Researcher: The target is a DUF4157 domain-containing protein from Micromonosporaceae.

Target sequence: MRTTLTWLNGTTLAALVLCTATRTRLVRGPGGVYVAGGYRLRVPKQSCFTVGTVVFTKRPAGWLLDPDREELLAHETRHVAQYAVLGLFFFPLYAAASAYSYLMTGGYGCRNFFEQNAGLAAGGYRQLPLRPWAARTGSLIGRAASSASRRRGGSPSPR

Starting minibinder: SRLRRPLREVREDARINARGAAIIRRIANSLSPPFREPLLRIIRAHYGIQAETLSRLEAALERALA

Structure prediction before any mutation:
């Protein structure tokens, strides 16, 4: 029943406005979640994203509802609970969490609390190591900054 | 007995609402004074309306179970 709060706090209404504006049809999903398949805009770039109790996908709704995507749908459903708690404040807080993850690892999602809470692997996010400077700050055990680490040698910033 | 599950769910929603209010209030209290008070007013209105709605629903379900 966490979906009740997404109706009260306006996040599901925002999703319905987006569906109307993009002419995207809703299909009923499990547990009070709706799936909006065939999302036609290029933004956001993710293949799936959640607003309120509505999970959008650029694929047909049946693709996401297929049992083979049970873990992906479960990941997106965790975001519904986050919207229930935070309402419209979720959007700026998510942006801040993404910036933090990028600052710490170079990846926007792997240290984003909201994506960790929803399940990184199920959402398609890779674990990334801390940047060398972030790892040293967290250690504080008196070790001289080791220059032998490949992280210090200019690690890539994959996404 | 059929109303006990909805009553539990409303009580859980009330706890979730209080948690959300507390989180955003904590953020608001970390802001400088010109931004703090407007945000606290928004929090009270937003989460307060939800709390009142849930409180009325809880009371109605409790009456139906009595």
């Amino acid at each position: 029943m966490r979906t009740t709060l997404t109706w009260l706090n306006g996040t599901t209404l925002a999703a319905l406005v987006l569906c109307t504006a993009t002419r995207t049809r809703l299909v009923r999903g499990p547990g009070g979640v709706y799936v909006a398949g065939g999302y036609r805009l290029r933004v956001p770039k993710q293949s799936c994203f959640t607003v309120g109790t509505v999970v959008f996908t650029k694929r047909p709704a049946g693709w996401l509802l297929d049992p083979d995507r049970e873990e992906l749908l479960a990941h997106e459903t965790r975001h519904v609970a986050q919207y229930a708690v935070l309402g419209l404040f979720f959007f700026p807080l998510y942006a801040a969490a993404s910036a933090y993850s990028y600052l710490m690892t170079g990846g926007y999602g792997c240290r984003n609390f909201f994506e960790q809470n929803a399940g990184l692997a199920a959402g398609g996010y890779r674990q990334l190591p801390l940047r060398p400077w972030a790892a040293r700050t967290g250690s504080l055990i008196g070790r001289a900054a080791s220059s032998a680490s490949r992280r210090r040698g200019g690690s890539p910033s994959p996404r | 007995s059929r109303l006990r599950r909805p009553l539990r769910e409303v009580r859980e929603d009330a706890r979730i609402n209080a948690r959300g209010a507390a989180i955003i209030r904590r953020i608001a209290n970390s802001l400088s004074p010109p931004f703090r008070e407007p945000l606290l007013r928004i929090i009270r209105a937003h989460y307060g309306i939800q709390a009142e709605t849930l409180s009325r629903l809880e009371a109605a379900l409790e009456r139906a179970l009595a």

Modeller: All structures and effects of sequence changes here are computed predictions, not measurements.

Researcher: The first candidate combines I16Y and H46R. The binder's I16, in helix 1, rests against the target's R2, L5 and V85, while H46, in helix 2, meets target N9. What happens?

Modeller: It ranks far worse, so the starting sequence remains the working design. No reliable binding arrangement emerges. Tyrosine may crowd a site suited to isoleucine, or arginine may fit poorly beside target N9, but the two effects can't be separated.

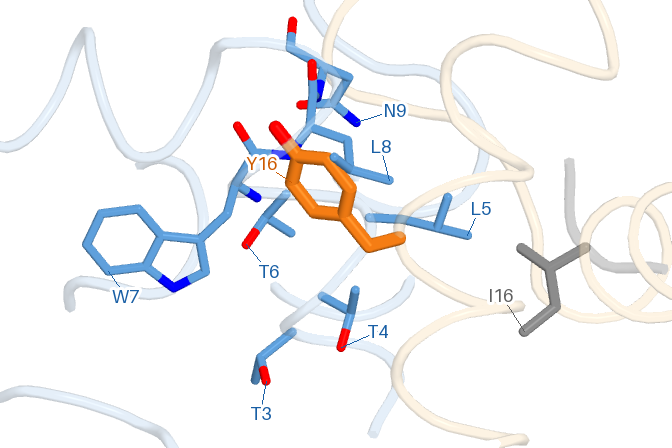
I16Y overlaid on the earlier pose near target residues T3 to N9, with the old side chain gray, the new one orange and the target's residues blue. These views use one predicted model apiece and draw its polar contacts as dashes; the discussion ignores those that don't recur across predictions.

Researcher: What about I42L in helix 2, where isoleucine only grazes the target's F89?

Modeller: Computed binding goes up, and this becomes the working design. L42 settles against that ring. Leucine is the same size but branches farther from the backbone, which probably brings its methyl groups within better reach.

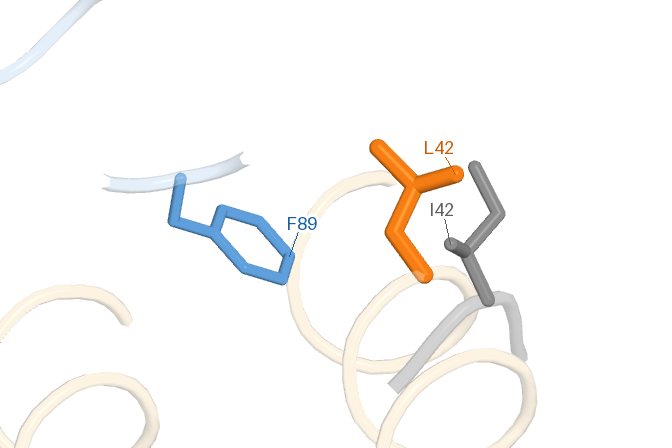
I42L beside the target's F89.

Researcher: Binder Y47 hydrogen-bonds to the backbone of target V85 and L86 and leans on F89. How does Y47E fare?

Modeller: It scores far below the working design, so Y47 stays. The binder's placement becomes uncertain. Glutamate lacks both the ring and the hydroxyl donor, and probably leaves a charge against a greasy surface.

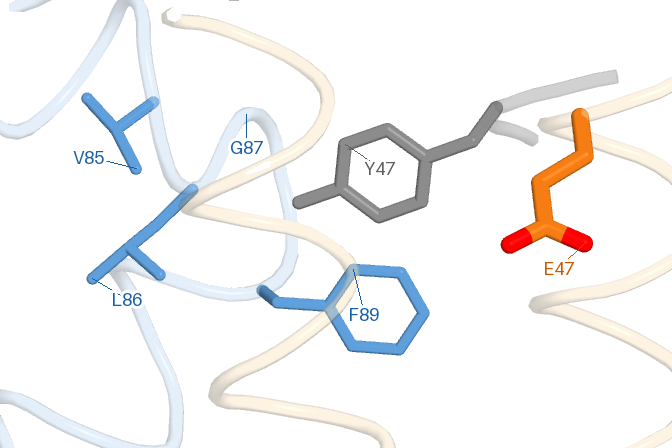
Y47E on the earlier pose, with target V85, L86, G87 and F89.

Researcher: Q50N shortens a binder side chain that touches target N9 and hydrogen-bonds to its backbone. Does the length matter?

Modeller: This is a much poorer predicted binder, and Q50 is kept. There is no dependable complex to inspect, but asparagine, one methylene shorter, may hold its amide too far from the target.

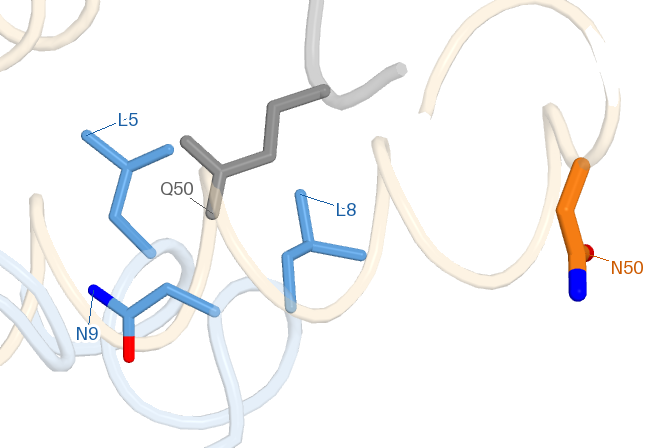
Q50N on the earlier pose, near target L5, L8 and N9.

Researcher: In helix 1, E9 lies against the target's R2 and forms a salt bridge with it. What does E9A do?

Modeller: Computed binding is essentially unchanged, and the working design keeps E9. Alanine loses the salt bridge and hardly reaches the arginine, suggesting that this particular charge pair contributes little.

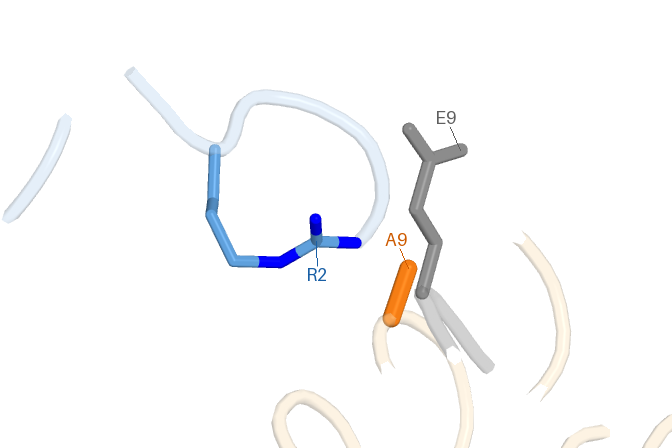
E9A beside the target's R2.

Researcher: Binder E12 also touches target R2. What if its charge is reversed with E12R?

Modeller: That candidate ranks worse and is set aside. The new arginine still contacts target R2, placing two positive charges close together. Repulsion, the loss of a nearby acid, or both could be responsible.

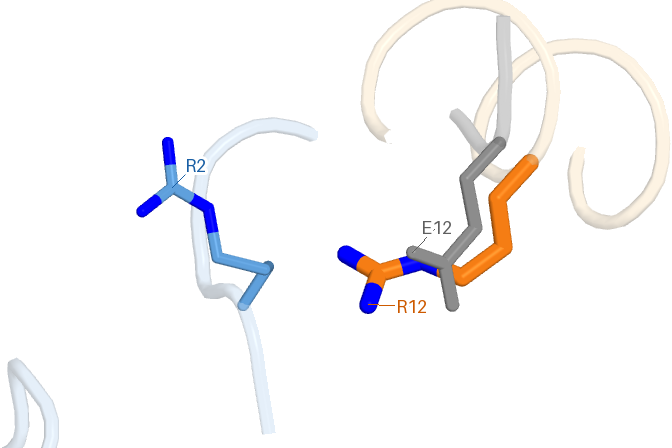
E12R next to the target's R2.

Researcher: I24F puts a ring where the binder's isoleucine nestles against target L86 and F89. How does it compare?

Modeller: It is predicted to impair binding severely, so I24 stays. The binder no longer has a convincing placement. Although this patch is hydrophobic, a broad, rigid ring may not fit the available space.

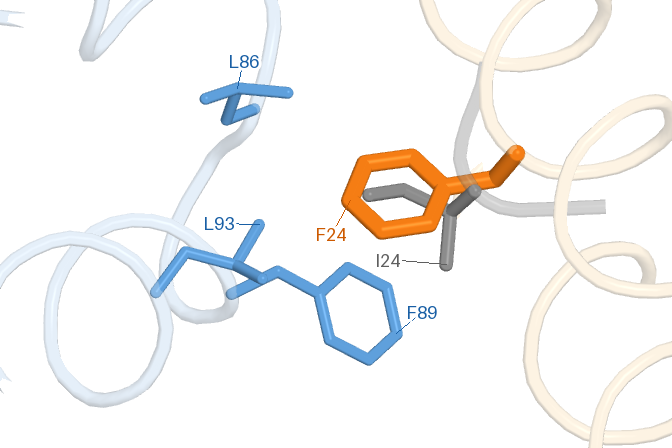
I24F among target L86, F89 and L93.

Researcher: Suppose E12R, at the contact with target R2, is paired with L54S. That leucine, in helix 2, sits against target L8.

Modeller: The pair scores far below the working design and is dropped, with its contacts unresolved. E12R alone does less harm, so serine probably adds damage by removing a nonpolar partner for target L8.

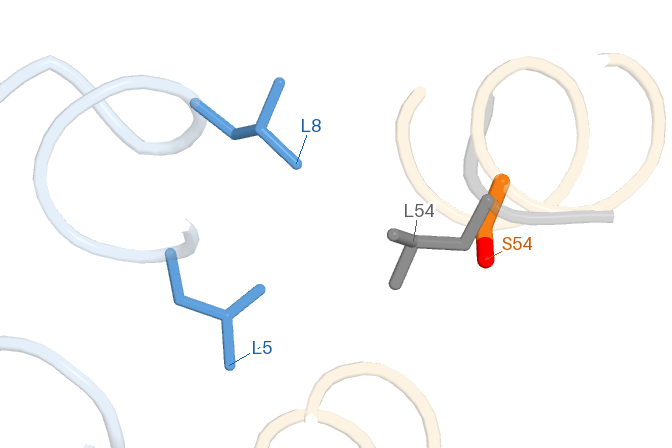
L54S on the earlier pose, near target L5 and L8.

Researcher: Y47K puts a positive residue in place of the tyrosine that meets target F89 and the backbone of V85 and L86. What follows?

Modeller: Computed binding drops steeply, and the tyrosine is retained. No trustworthy arrangement appears. With either charge faring badly, the site seems to favor a ring that covers nonpolar surface while positioning a hydrogen-bonding group.

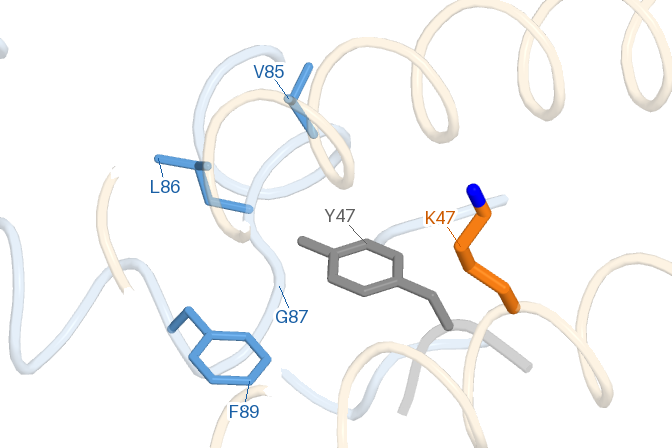
Y47K on the earlier pose, with target V85, L86, G87 and F89.

Researcher: And I27F, where helix 1 touches the target's L93?

Modeller: It ranks far worse, leaving I27 in place. The prediction can't settle on a bound position. Phenylalanine is still hydrophobic, so its size or shape is the likelier problem.

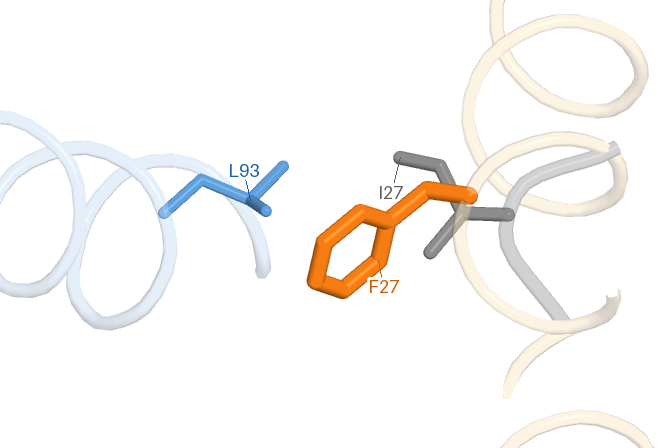
I27F beside the target's L93.

Researcher: Another candidate joins E9Y with G20M. Binder E9 has the salt bridge to target R2, and G20 just brushes target V85. How does it rank?

Modeller: Far below the working design, so neither swap is kept. The complex is too uncertain to show why. Since alanine is tolerated at position 9, losing the salt bridge is an unlikely explanation. Methionine may wedge the chains apart where glycine allows a close approach, though tyrosine could also contribute.

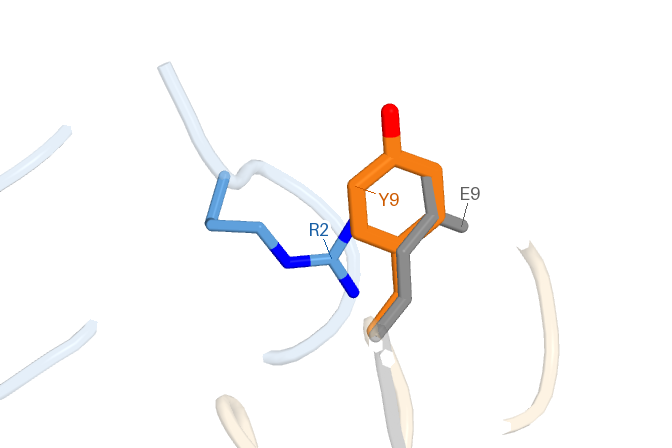
E9Y on the earlier pose, beside target R2.

Researcher: What does E12K do at the binder glutamate that lies against target R2?

Modeller: It gives a poorer predicted binder, and E12 stays. Lysine makes only a glancing contact with the arginine. Both positive replacements rank worse, which suggests that an acid better suits this neighborhood.

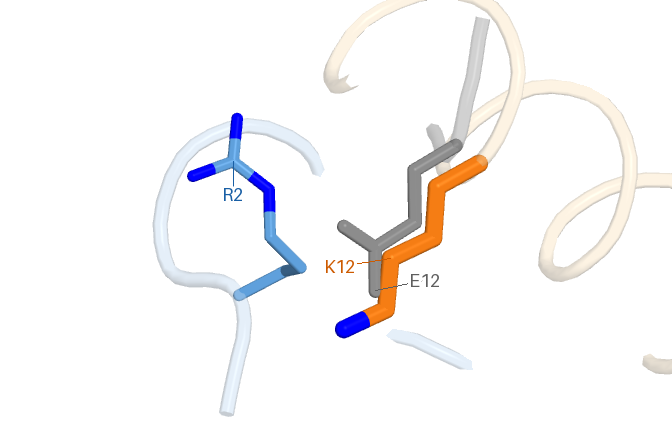
E12K near the target's R2.

Researcher: Consider E9D with L57M. The first shortens the acid paired with target R2, and the second changes a helix 2 residue with no consistent target contact.

Modeller: Together they are predicted to improve binding, and both enter the working design. D9 keeps the contact and salt bridge, while M57 still has no lasting hold on the target. The contacts don't explain the gain, and neither swap can be credited alone.

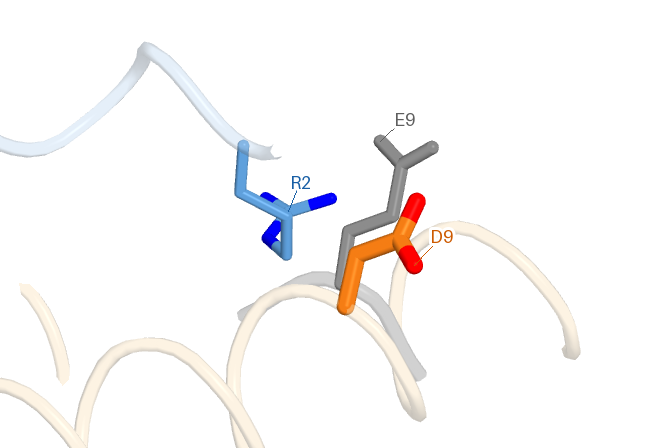
E9D beside the target's R2.

Researcher: L54V keeps a hydrophobic residue where the binder's leucine meets target L8. What is the result?

Modeller: Computed binding goes down sharply, so L54 remains. The new contacts can't be read reliably. Valine is shorter and less favorable in a helix, and like serine it may fail to reach the target's leucine.

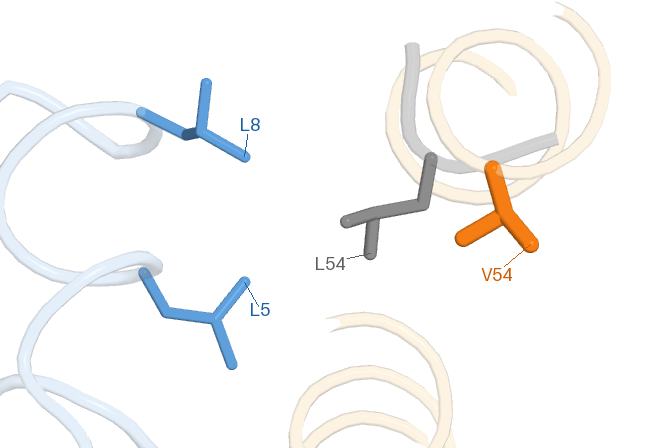
L54V on the earlier pose, near target L5 and L8.

Researcher: How about D9Y with N17F? Binder D9 forms the salt bridge with target R2, and N17 lightly touches target L5.

Modeller: That candidate ranks far worse and isn't carried forward. It has no well-defined bound position. Either ring could crowd the interface. Both candidates with Y9 fare badly, but each has a second swap, so tyrosine's role remains open.

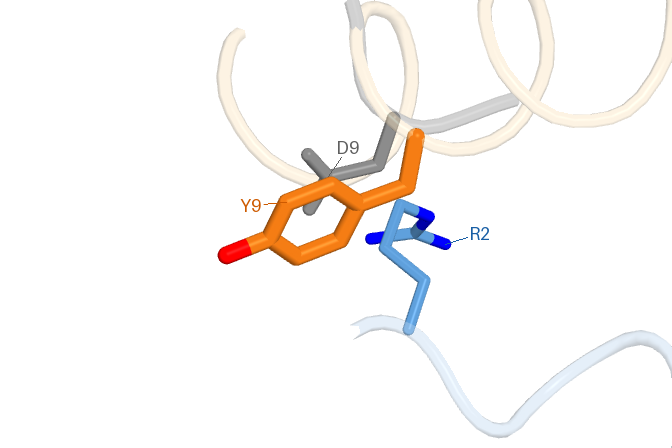
D9Y on the earlier pose, next to target R2.

Researcher: I24M puts an unbranched side chain at the binder's contact with target L86 and F89. How does that do?

Modeller: It scores far above the working design and replaces it. M24 keeps both contacts and also reaches target L93. Elsewhere along helix 1, D13 gains contact with target T4, I16 with target R2, and N17 with target L5. Flexible methionine probably follows this surface as neither isoleucine nor phenylalanine can, letting the helix seat more closely.

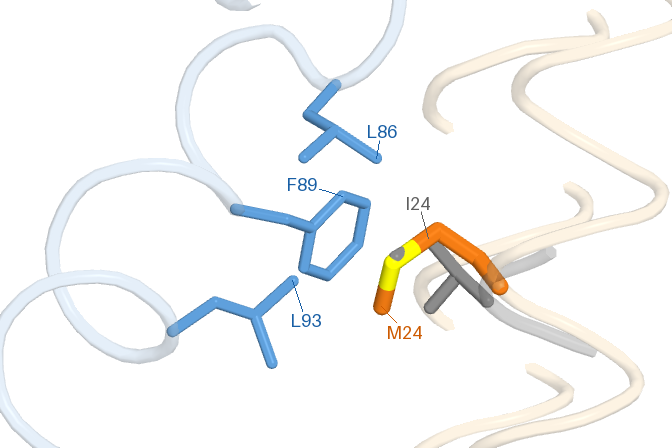
I24M among target L86, F89 and L93.

Researcher: Which design comes out best overall?

Modeller: The one carrying E9D, I24M, I42L and L57M. It is a far better predicted binder than the start, with a confidently modelled interface.

Final sequence: SRLRRPLRDVREDARINARGAAIMRRIANSLSPPFREPLLRLIRAHYGIQAETLSRMEAALERALA

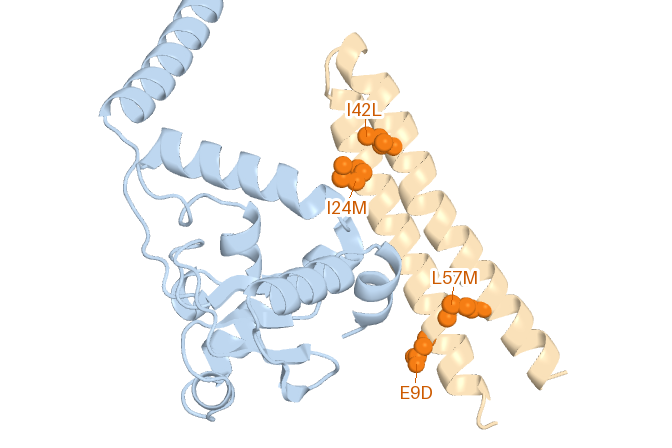
The whole final complex, with the target pale blue, the binder pale orange and the side chains changed by E9D, I24M, I42L and L57M as orange spheres.

Researcher: What does this target want from a binder?

Modeller: The predictions favor closely fitted hydrophobic side chains over the target's V85, L86, F89 and L93. On the binder, that means flexible methionine at 24, leucine at 42 and isoleucine at 27, with L39, I43 and H46 helping to surround target F89. Position 47 favors tyrosine, which combines ring contact with hydrogen bonds to the target's backbone.

At the target's L8 and N9, reach appears to matter, favoring binder L54 and Q50 over their shorter relatives. Binder I16 spans target R2, L5 and V85. Around that arginine the predictions favor acids: the binder offers D9, E12 and D13, although the salt bridge from position 9 appears dispensable.

They argue against positive charge at binder position 12, either charge at 47, phenylalanine at 24 or 27, and shorter side chains at 50 or 54. Larger residues at 9, 16, 17, 20 and 46 also warrant caution, though that evidence comes only from paired swaps.